Side-chain swaps in an antibody against a staphylococcal XRE family regulator

The target was an XRE family transcriptional regulator from Staphylococcus: MLIQERGLKMTELNNIINSLQSLFESESGYKISKNSGVPYQTVQDLRNGKTKLEDARFRTIIKLYSYYVSLKEH

The starting binder was an antibody Fv: VH: QVQLLESGAVLARPGTSVKISCKASGFTVPLLIIHWVKQRPGQGLEWIGGNNLDTGETMYDPKFQGRVTITADTSTSTVFMELSSLRSEDTAVYYCARELVFALDYWGQGTLVTVSS VL: DIQMTQSPSSLSASVGDRVTITCKASQDISYFLSWYQQKPEKAPKSLIYYADLLQDGVPSRFSGSGSGTDYTLTISSLQPEDFATYYCLQFFSTPRTFGGGTKVEIK

Co-folded model of the target and the binder:
């Protein structure tokens, strides 16, 4: 599924990726998994670099970013 | 704590212009994308356009392009919508709404624009 | 432009009923669909994003489902505060387009 078909700009994607990197630095993998609904092993693989954020499933990125925003706005 | 505050109701004559504002506060994430949505009395919701305050990019529904101008002041986190050549069918409530993850998750209170013939 | 056909346009239901509202897109929108609730003289409230993800603070009786062109909002057990008009919105392409709305009324 192509990001261009979903209307996502490269600038917006970079901002999201930077935000998720900040999330991984500030929250434990357990908290992220519990509150985002992303499976723990998936979170840890992204956090430790075994899976690149750019290669994650789009639904995973959406769930993680939604959690990040909830933390920053609460 | 997050808030979208729109400017007050406007009474306007046909053929004139109106400019309404939407001030965003309490949004701490780097992406701020604001959309404008029209609702005529007793009718459904209609998307007008939007502005990405991070990039300056604007988008419009072609039906409104040519009569609507969306601008932003990033220093005050305020988005403006100007509608020109007003007609009676422009009488509506105009909402601003924040886009987050492909949804409009926060909405302003709405601005009533009344065009009296 | 992507047309969103929302049905029914209105329905009558009782407290406790299961309510189903559908939106059909004129082309595949790949889960880029959100649902909103609007009460009279109030701004819409976001319920569901990305087809089936529940917004914070929205009761679990609300759920979304679907894929491709066909999407559904379900209220599992209708409560008195759920009588409102519901809208879908596609976010796949510009212009963004709303469904026509579904008014849910008390029977």
């Amino acid at each position: 599924m192509l990001i261009q078909e979903r209307g996502l700009k490269m600038t917006e994607l970079n901002n999201i990726i930077n935000s998720l990197q900040s999330l991984f630095e500030s929250e434990s993998g357990y908290k992220i998994s519990k509150n985002s609904g992303v499976p723990y092993q998936t979170v840890q693989d992204l956090r430790n670099g075994k899976t690149k954020l750019e290669d994650a499933r789009f639904r995973t990125i959406i769930k993680l970013y939604s959690y990040y925003v909830s933390l920053k706005e609460h | 704590q997050v808030q979208l505050l729109e400017s007050g109701a406007v009474l306007a004559r046909p053929g004139t212009s109106v400019k309404i504002s939407c001030k965003a506060s309490g949004f701490t994430v780097p992406l701020l994308i604001i959309h404008w949505v029209k609702q005529r009395p007793g009718q459904g919701l209609e998307w007008i356009g939007g502005n990405n305050l991070d990039t300056g990019e604007t988008m419009y529904d072609p039906k409104f392009q040519g009569r609507v101008t969306i601008t932003a002041d990033t220093s005050t986190s305020t988005v403006f919508m100007e509608l020109s050549s007003l007609r009676s069918e422009d009488t509506a409530v105009y909402y601003c709404a924040r886009e987050l993850v492909f949804a409009l998750d926060y909405w302003g209170q709405g601005t009533l624009v009344t065009v009296s013939s | 432009d992507i047309q969103m056909t929302q049905s029914p346009s209105s329905l009558s239901a009782s407290v406790g009923d299961r309510v189903t509202i559908t939106c059909k897109a004129s082309q595949d929108i790949s889960y880029f669909l959100s649902w909103y609730q609007q009460k009279p003289e109030k701004a819409p409230k976001s319920l569901i994003y990305y087809a089936d993800l529940l917004q914070d603070g929205v009761p679990s009786r609300f759920s979304g489902s679907g894929s491709g062109t066909d999407y559904t909002l379900t209220i599992s057990s209708l409560q008195p505060e759920d009588f409102a008009t519901y809208y879908c919105l596609q976010f796949f392409s510009t212009p963004r387009t709303f469904g026509g709305g579904t008014k849910v009324e008390i029977k």

The site was mostly helical, with a hydrophobic patch (Leu8, Phe58, Ile62, Tyr65, Val69) bordered by charged residues. HC and LC mark the antibody's heavy and light chains, each numbered sequentially, and unprefixed residues belong to the target. The structures were all modelled, and every binding outcome is a prediction drawn from them, not a measurement.

At the outset, CDR-H3 covered the patch, helped by LC Phe32, LC Tyr49 and LC Tyr50. Salt bridges joined HC Glu57 to Lys9, HC Arg98 to Glu73 and LC Asp52 to Arg59. This Fv served as the initial working design, the one in which swaps were made and against which they were judged.

The first design, HC Pro30→Val/LC Phe32→Tyr, was predicted to bind comparably. In CDR-L1, the phenylalanine had rested against Arg6 and Phe58, whereas the tyrosine only grazed Phe58. Position 30 of CDR-H1 stayed peripheral, trading a brush with Ser19 for one with Asn15. The pose shifted and HC Leu100 left Tyr65, at no apparent net cost.

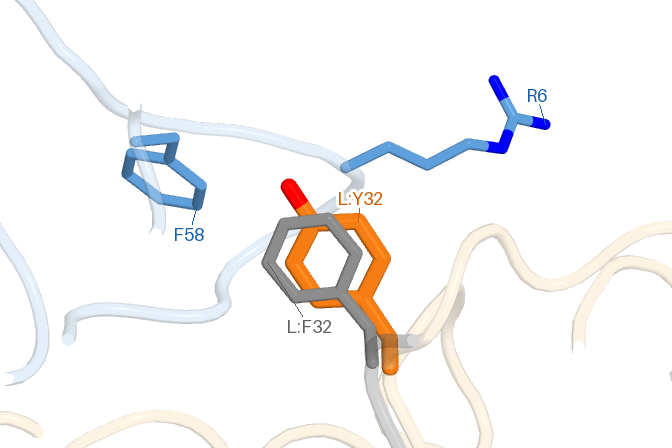
LC Phe32→Tyr beside Arg6 and Phe58, with the old side chain gray, the new one orange and target residues blue. Here and below, any dashes link polar atoms that lie close in one sampled model; a bond that most other predictions lack is treated as absent in the text.

With LC Asp52→His, the modelled complex seemed far more loosely bound. The aspartate in CDR-L2 had paired with Arg59, and the variant could not be placed reliably. Histidine is bulkier and carries no negative charge, so losing that salt bridge was a likely cause.

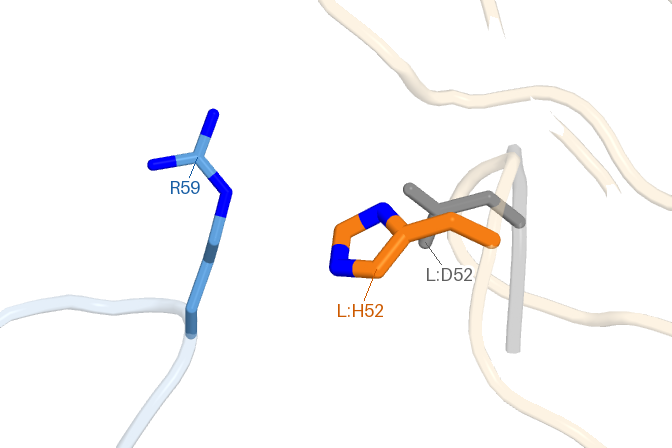
LC Asp52→His next to Arg59.

Predicted affinity for HC Phe102→Tyr/LC Phe32→Val was essentially unaltered. HC Phe102 in CDR-H3 had reached Leu8, Phe58 and Ile62, but tyrosine kept only Phe58, and the small LC valine just skimmed Arg6. HC Leu31 also left Asn15. A new hydrogen bond from LC Asp56 to Ser70 may have offset the thinner packing.

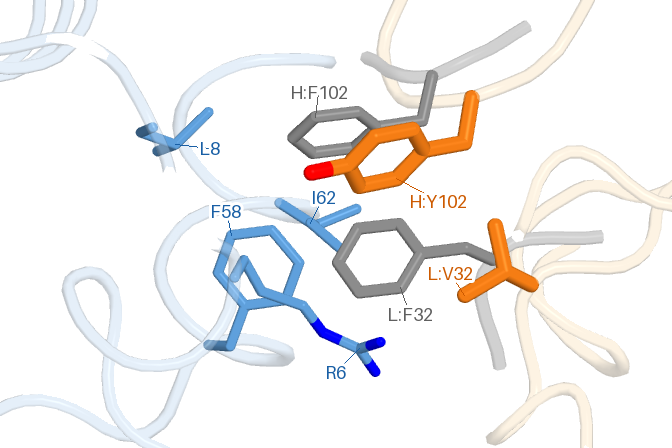
HC Phe102→Tyr/LC Phe32→Val with Arg6, Leu8, Phe58 and Ile62.

Next, HC Phe27→Gly/HC Glu57→Gln kept computed binding steady. Position 27 in CDR-H1 hardly met Glu73 with or without its ring. In CDR-H2, glutamine still lay against Lys9 but could not form a salt bridge, suggesting that this charge pair was dispensable. HC Leu31 lost Asn15 and HC Leu100 lost Tyr65.

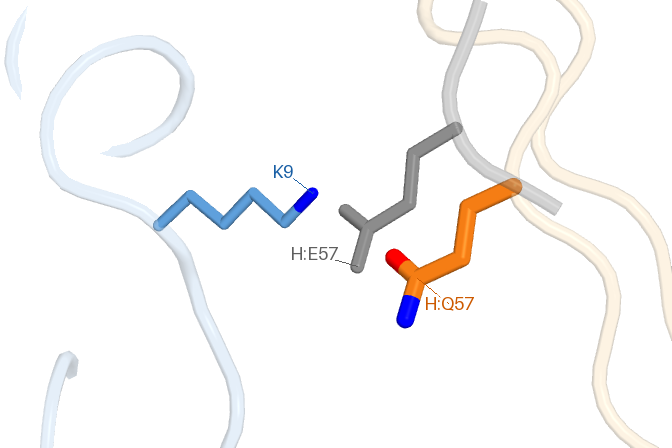
HC Glu57→Gln next to Lys9.

The HC Leu31→Val/HC Ile33→Asn variant was expected to bind on par with the working design. In CDR-H1, the leucine had leaned on Glu12 and Asn15 and the isoleucine had brushed Glu12, while neither replacement held a lasting contact. HC Leu100 again left Tyr65, and LC Asp56 found Ser70. This edge of the site appeared forgiving.

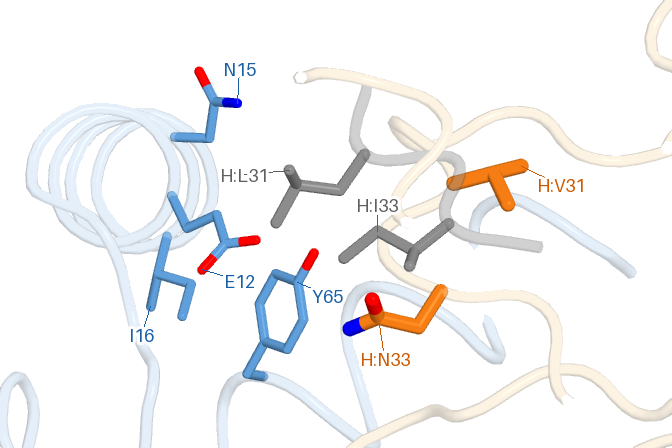
HC Leu31→Val/HC Ile33→Asn with Glu12, Asn15, Ile16 and Tyr65.

The binder with HC Leu31→Phe/LC Phe92→Arg was a comparable hit by prediction. The larger HC ring kept Glu12 and Asn15 and added Ile16, while position 92 in CDR-L3 remained marginal, grazing Ile3 instead of Glu5 and Arg6. HC Glu99 gained a salt bridge with Arg6, and hydrogen bonds formed to Glu73 and Ser70, but HC Phe102 lost Leu8. The added contacts brought no clear benefit.

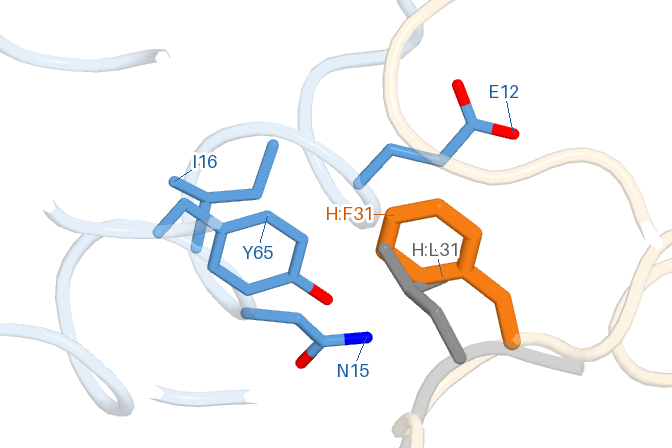
HC Leu31→Phe with Glu12, Asn15, Ile16 and Tyr65.

With HC Val101→Met/LC Asp52→Trp, the predicted association was much looser. The valine in CDR-H3 had sat on Ile62, and the variant gave no dependable structure to inspect. Removing the acid opposite Arg59 had been damaging by itself, so it could explain this result too, leaving methionine's effect unknown.

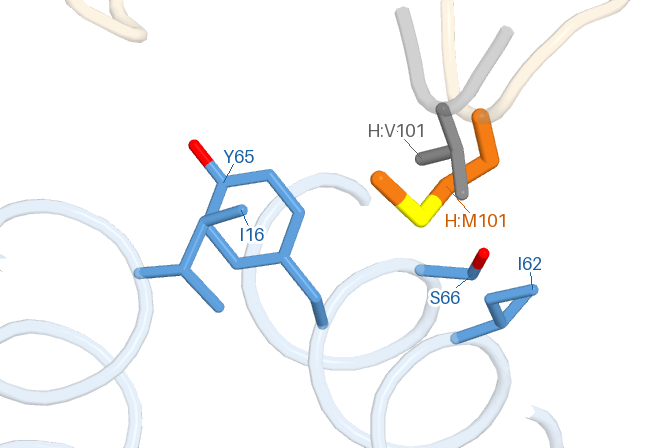
HC Val101→Met with Ile16, Ile62, Tyr65 and Ser66.

Predicted affinity for HC Thr55→Lys/LC Leu53→Gln was compromised. The CDR-H2 threonine had only brushed Thr11, while the CDR-L2 leucine had lain along Lys63. A polar glutamine may suit lysine's hydrocarbon stem less well, but the new arrangement was too uncertain to tell the swaps apart.

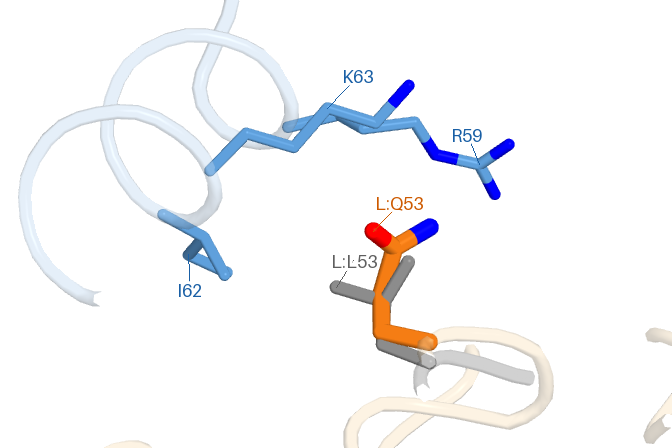
LC Leu53→Gln with Arg59, Ile62 and Lys63.

Then HC Val101→Leu/LC Phe32→Tyr raised computed binding and became the working design. Where valine had met only Ile62, the longer leucine spanned Ile62, Tyr65 and Ser66, although HC Leu100 gave up Tyr65. The LC tyrosine retained Arg6 and Phe58. Fuller coverage of the helix was a plausible explanation, particularly as the tyrosine had brought no gain in its earlier pairing, but neither swap was tested alone.

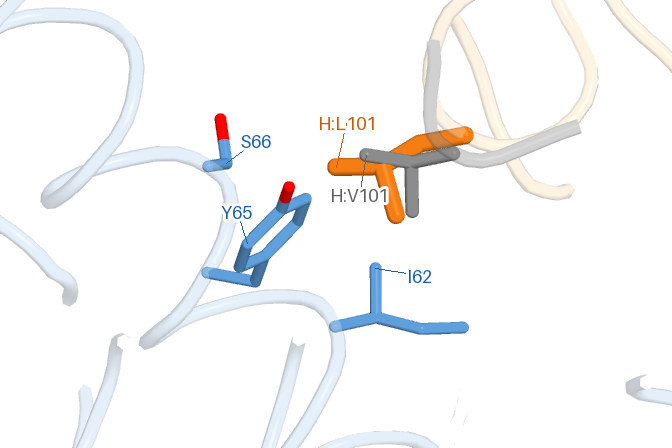
HC Val101→Leu with Ile62, Tyr65 and Ser66.

The HC Phe27→Tyr/HC Thr28→Arg variant was expected to bind more strongly than the working design, and replaced it. The CDR-H1 threonine had hydrogen-bonded to the backbone of Lys72. Arginine instead lay along Lys72 and Glu73 and bonded to Glu73 through its own backbone, while position 27 remained marginal. LC Asp56 also engaged Ser70. Broader contact with the helix end may have helped, though the credit belonged to the pair.

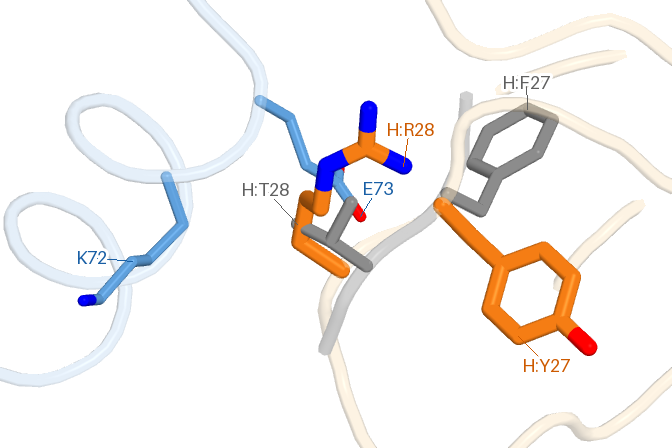
HC Phe27→Tyr/HC Thr28→Arg with Lys72 and Glu73.

The binder with HC Leu31→Met/LC Tyr32→Ile was predicted to match the working design. Methionine extended leucine's contact with Glu12 to Thr11 and Asn15. The tyrosine, by now also hydrogen-bonded to the Arg6 backbone, gave way to an isoleucine that lacked both that bond and the Phe58 contact but still rested on Arg6. HC Phe102 picked up Arg6 and Ile62, so gains and losses may have cancelled.

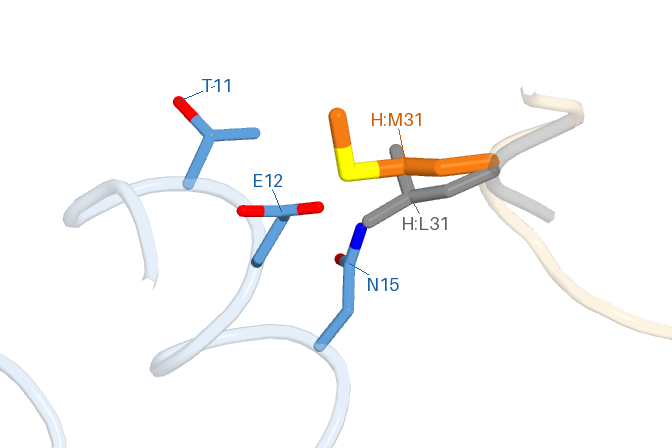
HC Leu31→Met with Thr11, Glu12 and Asn15.

With LC Ser30→Asp, the modelled complex seemed more tightly bound, and the swap was carried forward. This CDR-L1 serine had made no persistent contact, whereas aspartate formed a salt bridge with Arg6. As the only change, it earned the credit, most likely by giving that arginine a negative partner.

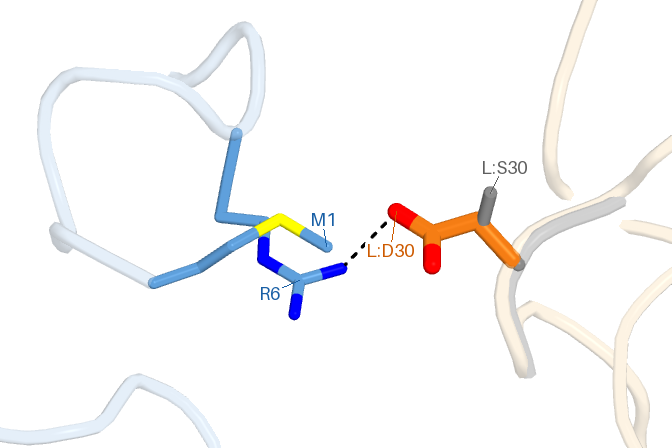
LC Ser30→Asp with Met1 and Arg6.

Predicted affinity for HC Gly26→Ser/LC Tyr32→Asn fell sharply. Position 26 in CDR-H1 skimmed Glu73 either way. Asparagine lost the tyrosine's hydrogen bond and its packing against Arg6 and Phe58, and HC Pro30 lost a contact it had acquired with Asn15. Since valine and isoleucine had been tolerated at LC position 32, losing nonpolar surface may have mattered more than losing the ring. Replacing the glycine could also have strained its loop.

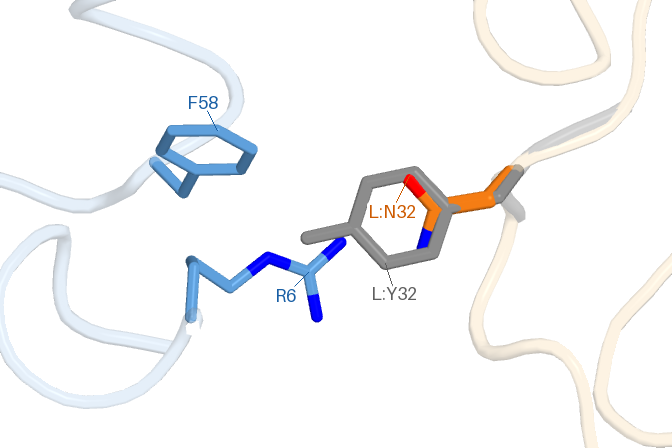
LC Tyr32→Asn with Arg6 and Phe58.

In the next design, LC Tyr49→Asn/LC Asp56→Ser lowered computed binding. The framework tyrosine had covered Ile62 and hydrogen-bonded to Ser66, but asparagine scarcely reached Ile62. Serine in CDR-L2 dropped the bond to Ser70, and LC Tyr32 lost its bond to Arg6. LC Leu53 moved onto Ile62, apparently too little to make up for the two shortened side chains.

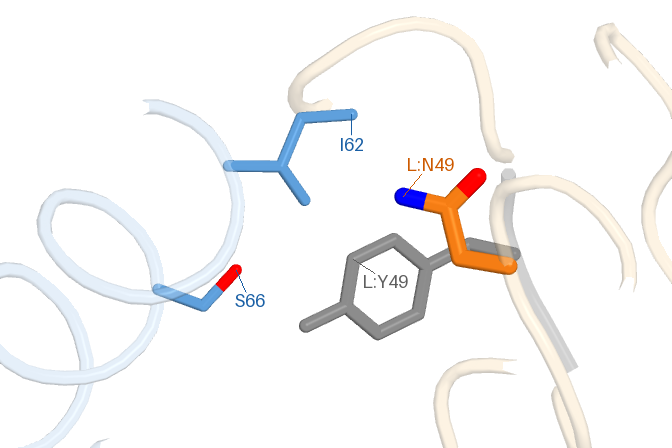
LC Tyr49→Asn with Ile62 and Ser66.

The HC Pro30→Thr/LC Asp52→Glu variant was expected to bind far more weakly than the working design. Yet glutamate preserved the Arg59 salt bridge, threonine replaced proline's packing against Asn15 with a hydrogen bond, and HC Tyr106 gained a bond to His74. The contacts did not explain the drop.

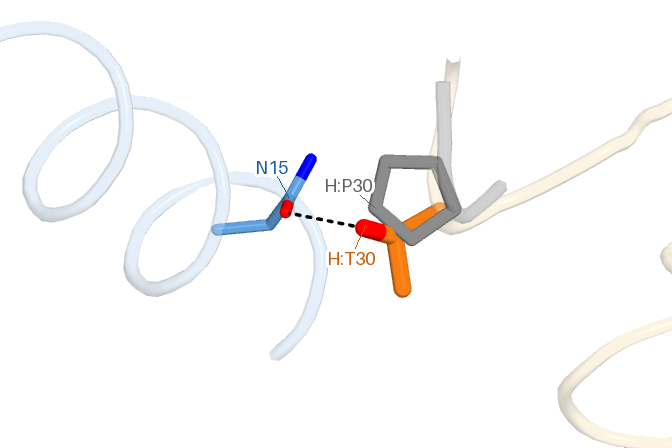
HC Pro30→Thr next to Asn15.

The binder with HC Glu57→Val/LC Leu53→Ser was a much weaker hit by prediction. Valine abandoned Lys9 altogether, and serine lost Lys63 and only grazed Arg59. Glutamine had been tolerated at HC position 57, whereas both designs with a polar residue at LC position 53 had suffered. That cast suspicion on the loss of leucine, without clearing the valine.

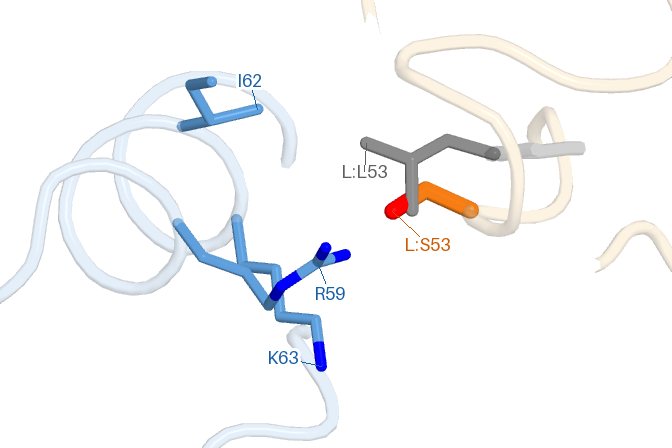
LC Leu53→Ser with Arg59, Ile62 and Lys63.

With HC Leu31→Asn/LC Asp30→Phe, the computed complex seemed far looser. Asparagine kept leucine's contact with Glu12, but phenylalanine exchanged the Arg6 salt bridge for a backbone hydrogen bond. HC Arg28 also came away from Lys72 and Glu73, where HC Tyr27 took its place. Losing the acid probably contributed, given its benefit when introduced alone.

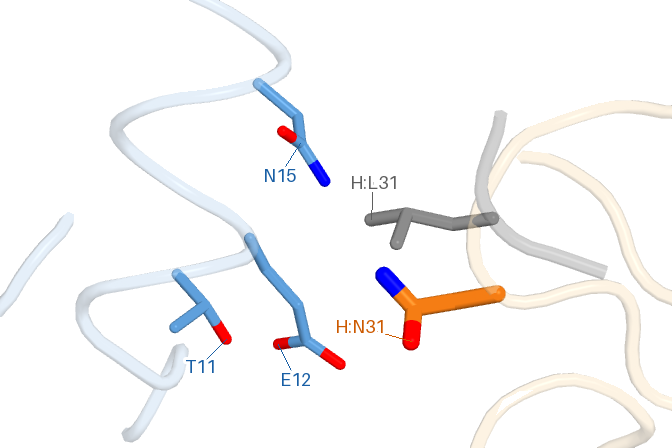
HC Leu31→Asn with Thr11, Glu12 and Asn15.

Predicted affinity for HC Phe102→Ile/LC Tyr32→Pro was severely compromised. Isoleucine held Phe58 but lost Leu8, and proline kept none of the tyrosine's contacts with Arg6 and Phe58. Earlier designs had tolerated losing Leu8, so the proline, which might also distort CDR-L1, was the likelier cause, although the swaps were not separated.

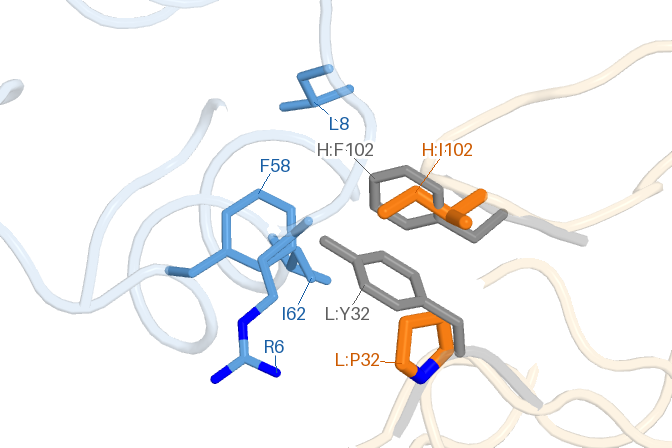
HC Phe102→Ile/LC Tyr32→Pro with Arg6, Leu8, Phe58 and Ile62.

The best design overall carried HC Phe27→Tyr/HC Thr28→Arg/HC Val101→Leu/LC Ser30→Asp/LC Phe32→Tyr. Its interface was modelled with confidence, and it was predicted to bind far better than the starting Fv.

Its sequence was: VH: QVQLLESGAVLARPGTSVKISCKASGYRVPLLIIHWVKQRPGQGLEWIGGNNLDTGETMYDPKFQGRVTITADTSTSTVFMELSSLRSEDTAVYYCARELLFALDYWGQGTLVTVSS VL: DIQMTQSPSSLSASVGDRVTITCKASQDIDYYLSWYQQKPEKAPKSLIYYADLLQDGVPSRFSGSGSGTDYTLTISSLQPEDFATYYCLQFFSTPRTFGGGTKVEIK

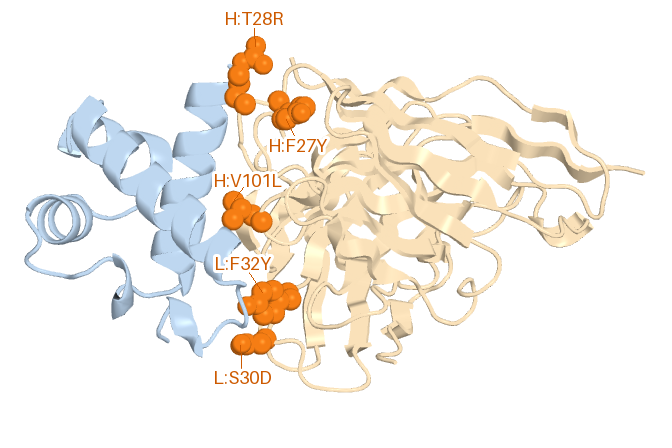
The whole final complex, with the target pale blue, the binder pale orange and side chains that differ from the start as orange spheres.

Taken together, the predictions favored a nonpolar center with acids facing the target's arginines. The center was HC Leu100 on Val69, HC Leu101 across Ile62, Tyr65 and Ser66, an aromatic at HC position 102 against Phe58, and LC Tyr49 and LC Tyr50 around Ile62. The clearest evidence, from single swaps, supported LC Asp30 opposite Arg6 and LC Asp52 opposite Arg59. Paired swaps supported tyrosine or another nonpolar residue other than proline at LC position 32, LC Leu53 along Lys63, and HC Tyr27 with HC Arg28 near Lys72 and Glu73, where HC Arg98 retained its salt bridge.

The predictions disfavored replacing either of those aspartates with a ring, shrinking LC Tyr49 and LC Asp56 together, or putting polar side chains at LC position 53 or asparagine or proline at LC position 32. Even glutamate at LC position 52 appeared only in a design predicted to be much weaker. Extra contacts around Glu12 and Asn15 brought no predicted gain.